# Editing a minibinder against a Tll0287-like protein

Our target is a Tll0287-like domain-containing protein from Bacteroidota.

Target sequence: MKVTKVNEAELLQSAIKWGNEISQEAQDQLISTLQNAISEKGVPGAIEFCNLEALPILKEVGDRYKVEIRRASFDYRNPEDKPRAYEEGILDTYVYNMENDLDSEPSVQKLENGEVLLYSKAIKIPSALCLNCHGQPGEEISPETMSKLDELYPEDKAKGHKIGDLRGMWSIRMPKNEVVKKIGS

Starting binder: MSKYEKKLRFILQRMFKRRGVPEPLIDQFFEENPGLEEALFYNLEEVLKYVERVAKRYRKRKQ

Predicted complex (target, then binder):
């Protein structure tokens, strides 16, 4: 194990705290954008808008924090959200926890010989609003919304969810030197 | 089996399944490698490398 000049526990604790802040901001922006799109265009129109805007939003937030932000899911709607190899095991952990009634706390893993800290946090379906696009076809998802989903995401795997289901995870790659800078403040 | 070892075994099984390894061969793998879960818990990247090597050998055998 490569030991940094900063205490290992301090590094990991800072990465957790920072990842919590970043993921919260990203989620707030995505939810706000979604709500505005639904208000302006209805649910079917919001699908197309969010298809275009979700990744740019995560890119913009990530660039400001000098990190890479992703949402990863085995049940991805956007193919870009298909888990990378290093994300799969973490998602499997969240599946295990869900099936065994265990809490999934945010965590940090080392990548690239410790030069990258990977923050992860489970994402669950929080509300009925999400079911307009992720719920049961013909029940929560209207035929018009289904038509738009089929057009934009022909291989979509993100339907049939219920409130509280594991939707995916935040996956934030943090350069170690950026986390060290946060400790120095 | 500890809580950690059960969780790691669960993860490895899912990784193998995603790579097309049939469940009986996954079971055989764990029978042939007792205690493997403990040996691999050090870091995520080593677990991934190991799973890829095993899956590659399985796919090569199936050709």
């Amino acid at each position: 194990m490569k030991v940094t000049k900063v205490n290992e526990a301090e590094l990991l604790q800072s990465a957790i705290k920072w990842g919590n802040e970043i993921s919260q901001e990203a989620q707030d922006q995505l939810i706000s954008t979604l709500q505005n799109a639904i208000s302006e265009k209805g649910v079917p129109g919001a699908i197309e808008f969010c298809n275009l805007e979700a990744l740019p939003i995560l890119k913009e937030v990530g660039d400001r924090y000098k990190v890479e932000i992703r949402r990863a899911s085995f049940d991805y709607r956007n193919p870009e959200d298909k888990p990378r190899a290093y994300e799969e095991g973490i998602l499997d952990t969240y599946v295990y926890n869900m099936e065994n009634d265990l809490d999934s706390e945010p965590s940090v893993q080392k990548l690239e010989n410790g030069e990258v800290l990977l923050y992860s946090k489970a994402i669950k379906i929080p509300s009925a609003l999400c079911l307009n696009c992720h719920g049961q076809p013909g029940e929560e998802i209207s035929p018009e919304t289904m038509s738009k989903l089929d057009e934009l995401y022909p291989e979509d795997k993100a339907k049939g969810h219920k409130i509280g289901d594991l939707r995916g995870m935040w996956s934030i790659r943090m350069p170690k030197n950026e986390v060290v800078k946060k400790i120095g403040s | 089996m500890s809580k950690y070892e059960k969780k790691l075994r669960f993860i490895l099984q899912r990784m193998f399944k995603r790579r097309g390894v049939p469940e009986p061969l996954i079971d055989q793998f764990f029978e042939e490698n007792p205690g493997l879960e403990e040996a691999l818990f050090y870091n995520l990247e080593e677990v991934l490398k190991y799973v890829e090597r095993v899956a590659k050998r399985y796919r090569k055998r199936k050709q």

Every structure and binding outcome here is a model's prediction, not an experimental finding.

## 1. Phe10Leu

On this prediction, Phe10Leu would make binding weaker, so we keep the starting design as the parent, our best so far. Phe10, in the binder's first helix, lies against Val95, Tyr96 and Glu99 on a target helix. With leucine, the binder has no reliable placement. Perhaps the smaller side chain cannot cover that patch as the ring does.

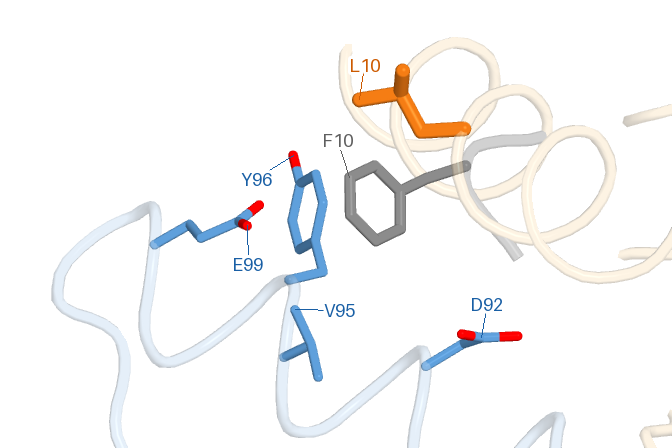
Phe10Leu beside target Asp92, Val95, Tyr96 and Glu99, with the old side chain gray, the new one orange and target residues blue. Dashes in these pictures mark polar contacts in a single prediction; a bond that most other predictions lack is treated as absent in the text.

## 2. Leu40Tyr

Next is Leu40Tyr, and the result is a tighter predicted binder than the parent, so we carry it forward. Neither side chain at this third-helix position keeps a hold on the target, which leaves the gain unexplained by contacts.

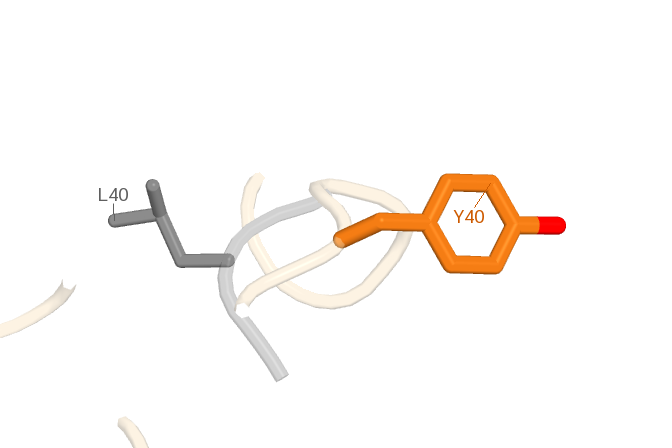
Leu40Tyr, with the old binder overlaid on the new pose and no target residue near enough to draw.

## 3. Lys7Leu + Phe10Leu + Arg19Phe

The Lys7Leu + Phe10Leu + Arg19Phe variant binds far worse, according to the model, and we drop it. In the parent, Lys7 rests on target Tyr96 and hydrogen-bonds to Asn97, while Arg19 forms a salt bridge with target Glu88. The replacements can make neither polar bond, the Phe10 ring is gone too, and no dependable pose emerges. Phe10Leu hurt alone, but we cannot apportion the rest.

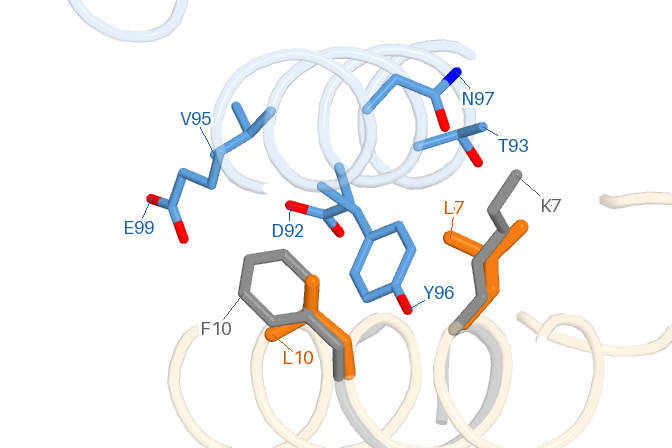
Phe10Leu and Lys7Leu overlaid on the parent's pose, near target Asp92, Thr93, Val95, Tyr96, Asn97 and Glu99.

## 4. Tyr4Asp

The Tyr4Asp variant is predicted to engage the target about as strongly as the parent, which stays. Position 4 is in the first helix, but neither residue makes lasting contact with the target. That may be why trading a ring for a charge matters so little.

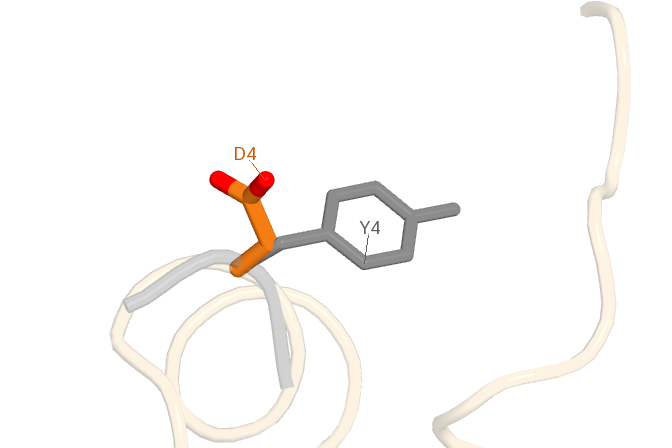
Tyr4Asp, with no target residue close enough to show.

## 5. Lys7Leu + Ile11Leu + Leu44Gly

For Lys7Leu + Ile11Leu + Leu44Gly, predicted binding deteriorates, and the parent stands. Leu7 keeps target Tyr96 but loses the hydrogen bond to Asn97. Leu11 keeps target Asp92 but lets go of Thr93.

Now look at the binder's fourth helix. Gly44 gives up leucine's contact with target Ile90, binder Glu45 leaves target Leu111 and Glu112, and binder Leu48 leaves target Ala85. Glycine lacks a side chain and tends to loosen helices, so it is a plausible culprit, though not tested alone.

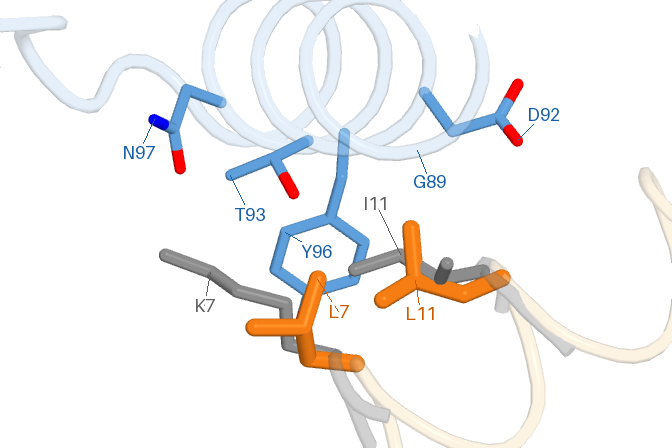
Ile11Leu and Lys7Leu near target Gly89, Asp92, Thr93, Tyr96 and Asn97.

## 6. Phe10Trp + Ile11His

The Phe10Trp + Ile11His variant is expected to bind far less tightly than the parent, and we set it aside. The original pair covers the target helix from Asp92 to Glu99, whereas the variant cannot be placed with confidence. Tryptophan may be too bulky, or histidine too polar to replace isoleucine against target Asp92 and Thr93.

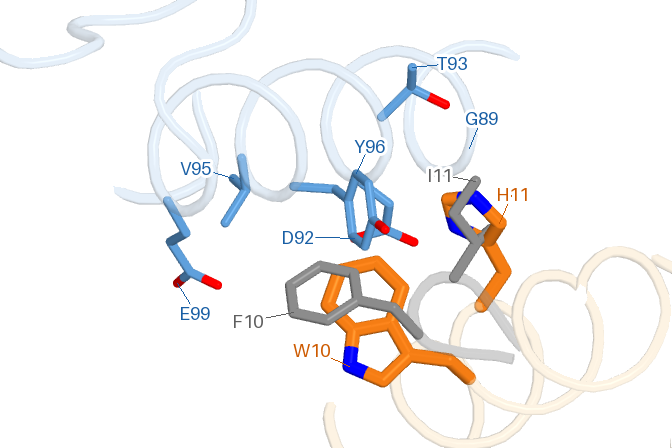
Ile11His and Phe10Trp beside target Gly89, Asp92, Thr93, Val95, Tyr96 and Glu99.

## 7. Lys3Glu + Ile11Val

On this prediction, Lys3Glu + Ile11Val would strengthen binding, giving us a new parent. Lys3 only grazes target Tyr96, while Glu3 hydrogen-bonds to it and lies against both it and target Leu102. A carboxylate suits a tyrosine hydroxyl well. The smaller Val11 retains target Asp92 and Thr93. Binder Lys6 also settles onto Tyr96, and binder Leu44 onto target Gly89. The new bond is an appealing explanation, but the edits arrive together.

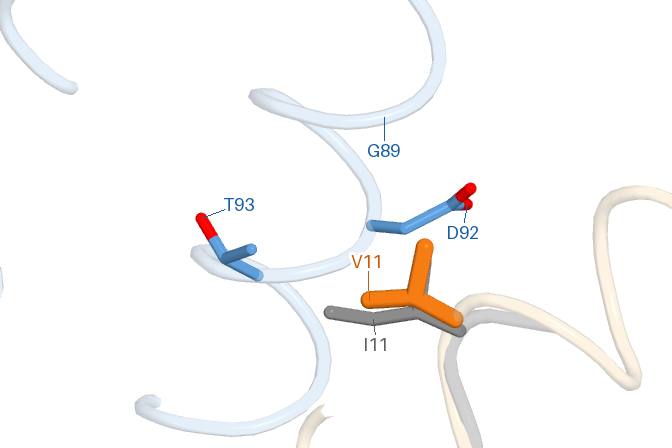
Ile11Val beside target Gly89, Asp92 and Thr93.

## 8. Lys6Tyr + Arg14Tyr + Arg18His

Next is Lys6Tyr + Arg14Tyr + Arg18His, and the result is a far looser predicted binder, which we discard. In the parent, Lys6 touches target Tyr96. Farther along the first helix, Arg14 forms a salt bridge with target Asp92, and Arg18 with both Glu88 and Asp92. Tyrosine and a mostly neutral histidine are poor substitutes opposite those acids, which may explain why the pose becomes uncertain.

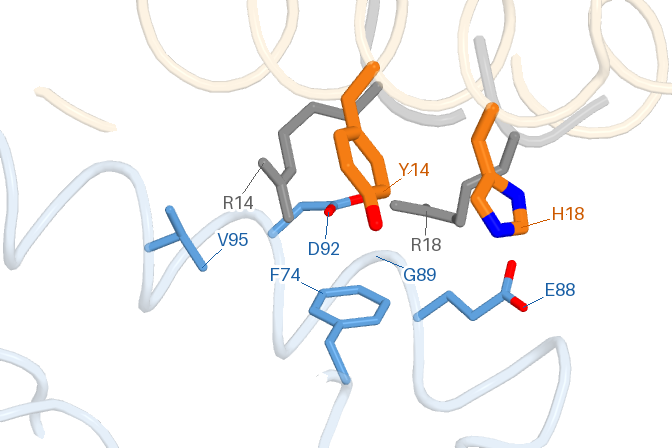
Arg18His and Arg14Tyr overlaid on the parent's pose, near target Phe74, Glu88, Gly89, Asp92 and Val95.

## 9. Arg57Glu

The Arg57Glu variant binds better, according to the model, and becomes the parent. Neither residue at this fourth-helix position has a stable target contact. Earlier in that helix, Leu44 shifts from target Gly89 and Ile90 to Tyr86, which binder Leu48 also picks up. The charge reversal may help indirectly, but the contacts don't tell us how.

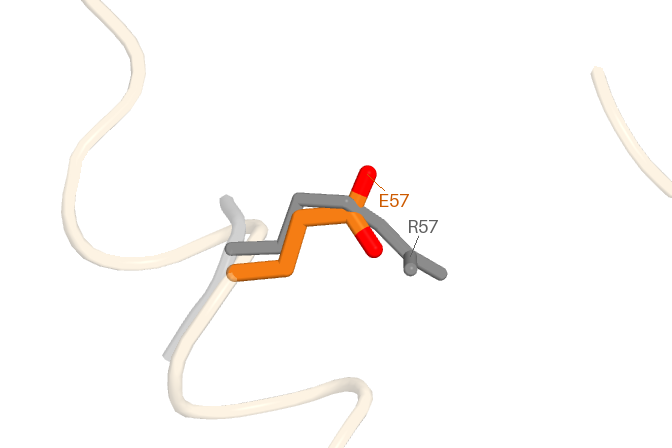
Arg57Glu, with no target residue near enough to draw.

## 10. Lys6Arg + Leu36Ile + Val47Ile

The Lys6Arg + Leu36Ile + Val47Ile variant is predicted to engage the target about as strongly as the parent, so we leave these edits behind. All are conservative. Arg6 rests on target Tyr96 as lysine does, while positions 36, in a loop, and 47, in the fourth helix, still lack persistent target contacts. Binder Leu44 regains target Ile90, with no evident net benefit.

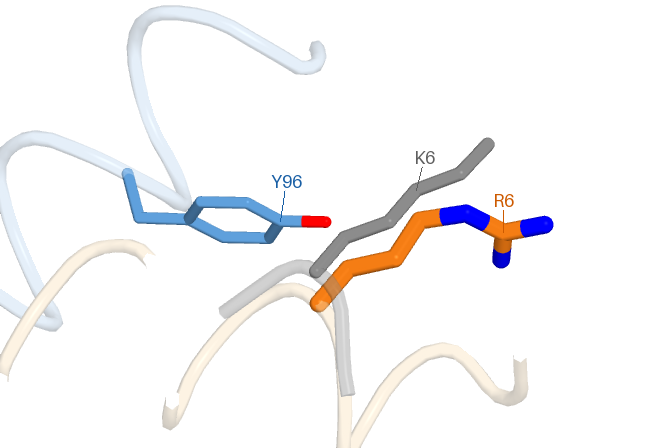
Lys6Arg beside target Tyr96.

## 11. Lys7Val

For Lys7Val, predicted binding stays about the same, and we keep the parent. Valine preserves the packing against target Thr93 and Tyr96 without lysine's hydrogen bond to Asn97, so that bond looks dispensable. Elsewhere, gains and losses may cancel. Binder Leu44 adds target Ile90 and a backbone hydrogen bond to Gln109, while binder Glu3, Val11 and Leu48 lose target Leu102, Thr93 and Tyr86, respectively.

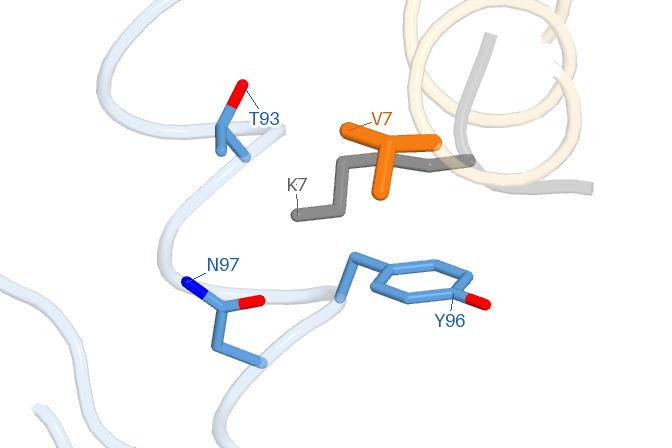
Lys7Val beside target Thr93, Tyr96 and Asn97.

## 12. Phe10Ile + Arg18Trp

The Phe10Ile + Arg18Trp variant is expected to bind far less tightly, so the parent remains. The model finds no convincing pose. Isoleucine removes the ring that lies on target Val95 and Tyr96. Tryptophan might mimic arginine's packing against target Phe74, but cannot form its salt bridges with Glu88 and Asp92. Either loss could matter.

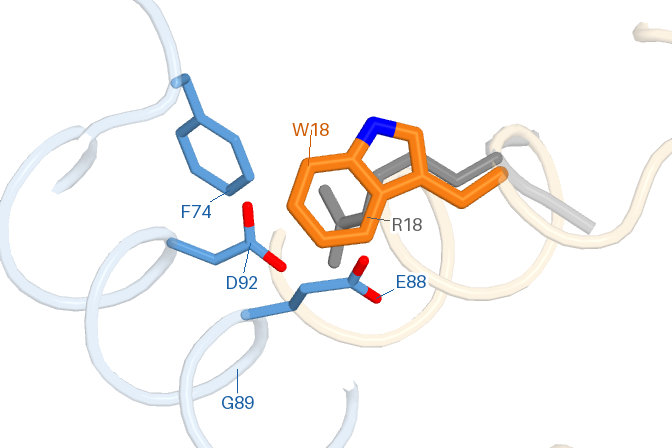
Arg18Trp overlaid on the parent's pose, near target Phe74, Glu88, Gly89 and Asp92.

## 13. Phe10Val + Arg18Gln

On this prediction, Phe10Val + Arg18Gln would make binding far weaker, and we pass on it. Again the placement is unreliable. Valine offers still less surface to target Val95 and Tyr96, and glutamine, though polar, brings no charge to target Glu88 and Asp92. With both positions changed, we cannot separate their effects.

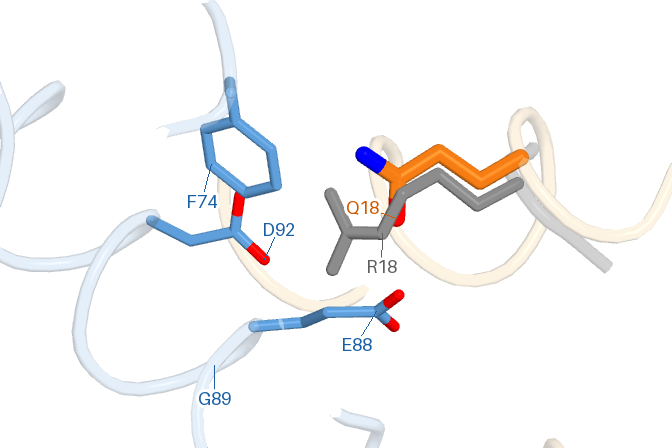
Arg18Gln overlaid on the parent's pose, near target Phe74, Glu88, Gly89 and Asp92.

## 14. Arg14Tyr + Glu45His

Next is Arg14Tyr + Glu45His, and the result is a far looser predicted binder, so we hold to the parent. There, Arg14 pairs with target Asp92, while Glu45 leans on Leu111 in a target strand and hydrogen-bonds to the Glu112 backbone. The variant has no trustworthy pose. Arg14Tyr also featured in round 8, which makes the lost salt bridge a suspect, though histidine may contribute.

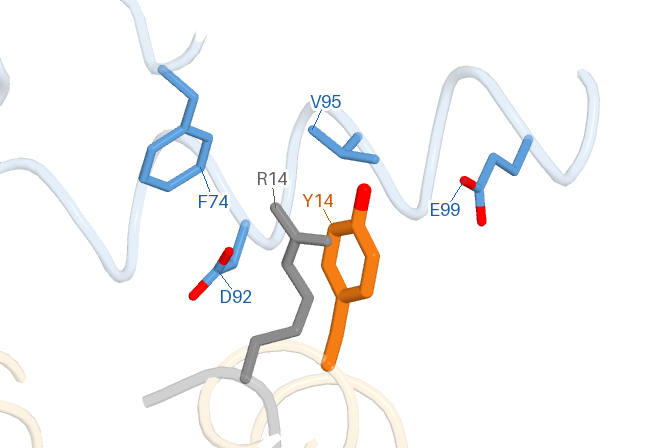
Arg14Tyr near target Phe74, Asp92, Val95 and Glu99.

## 15. Lys6Arg + Lys7Val + Glu45Asp

The Lys6Arg + Lys7Val + Glu45Asp variant binds better, according to the model, and we adopt it. Arg6 now only brushes target Tyr96. Val7 holds target Thr93 and Tyr96 without the Asn97 bond, and the shorter Asp45 keeps target Leu111 but loses the Glu112 bond.

Binder Phe10 adds target Asp92, the binder's Phe41 backbone hydrogen-bonds to target Gln109, and binder Leu44 moves from target Tyr86 to Gly89. Binder Glu3 and Val11 again lose target Leu102 and Thr93. The first two edits appeared in rounds with little net change, so the gain could come from Asp45 or from the combination.

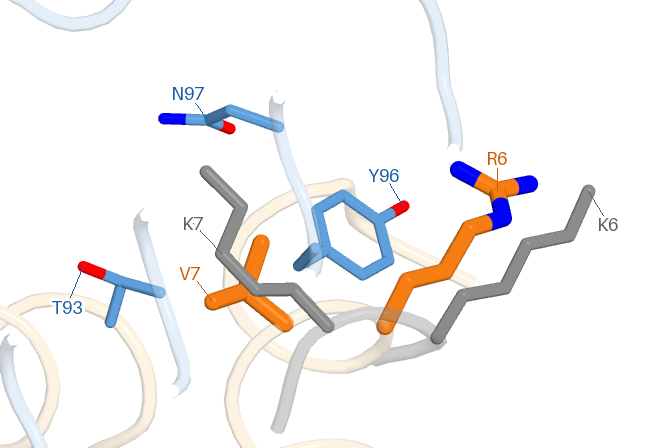
Lys7Val and Lys6Arg near target Thr93, Tyr96 and Asn97.

## What this target wants

Our best design overall comes from round 15, with a confident modelled interface and far better predicted binding than the start. It carries Lys3Glu + Lys6Arg + Lys7Val + Ile11Val + Leu40Tyr + Glu45Asp + Arg57Glu.

Final binder: MSEYERVLRFVLQRMFKRRGVPEPLIDQFFEENPGLEEAYFYNLDEVLKYVERVAKEYRKRKQ

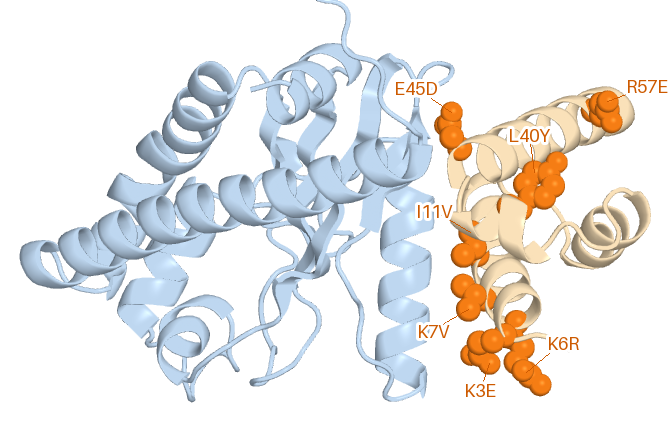
The final complex, with the target pale blue, the binder pale orange and side chains that differ from the start as orange spheres.

The predictions favor a first helix that matches the target's helix in shape and charge. That means phenylalanine at binder position 10 against target Val95 and Tyr96, and arginines at 14, 18 and 19 facing target Glu88 and Asp92. Compact valines fit at 7 and 11, and glutamate at 3 offers target Tyr96 a hydrogen bond.

On the fourth helix, they favor leucines at 44 and 48 against target Ile90 and Ala85, and an acidic residue at 45 beside target Leu111. The binder's backbone at 41 and 44 hydrogen-bonds to target Gln109. Tyr40 and Glu57 help without steady target contacts.

They argue against replacing Phe10, removing those arginines' charges or putting glycine at 44. Of these warnings, only Phe10Leu was tested alone, so the others rest on combined edits.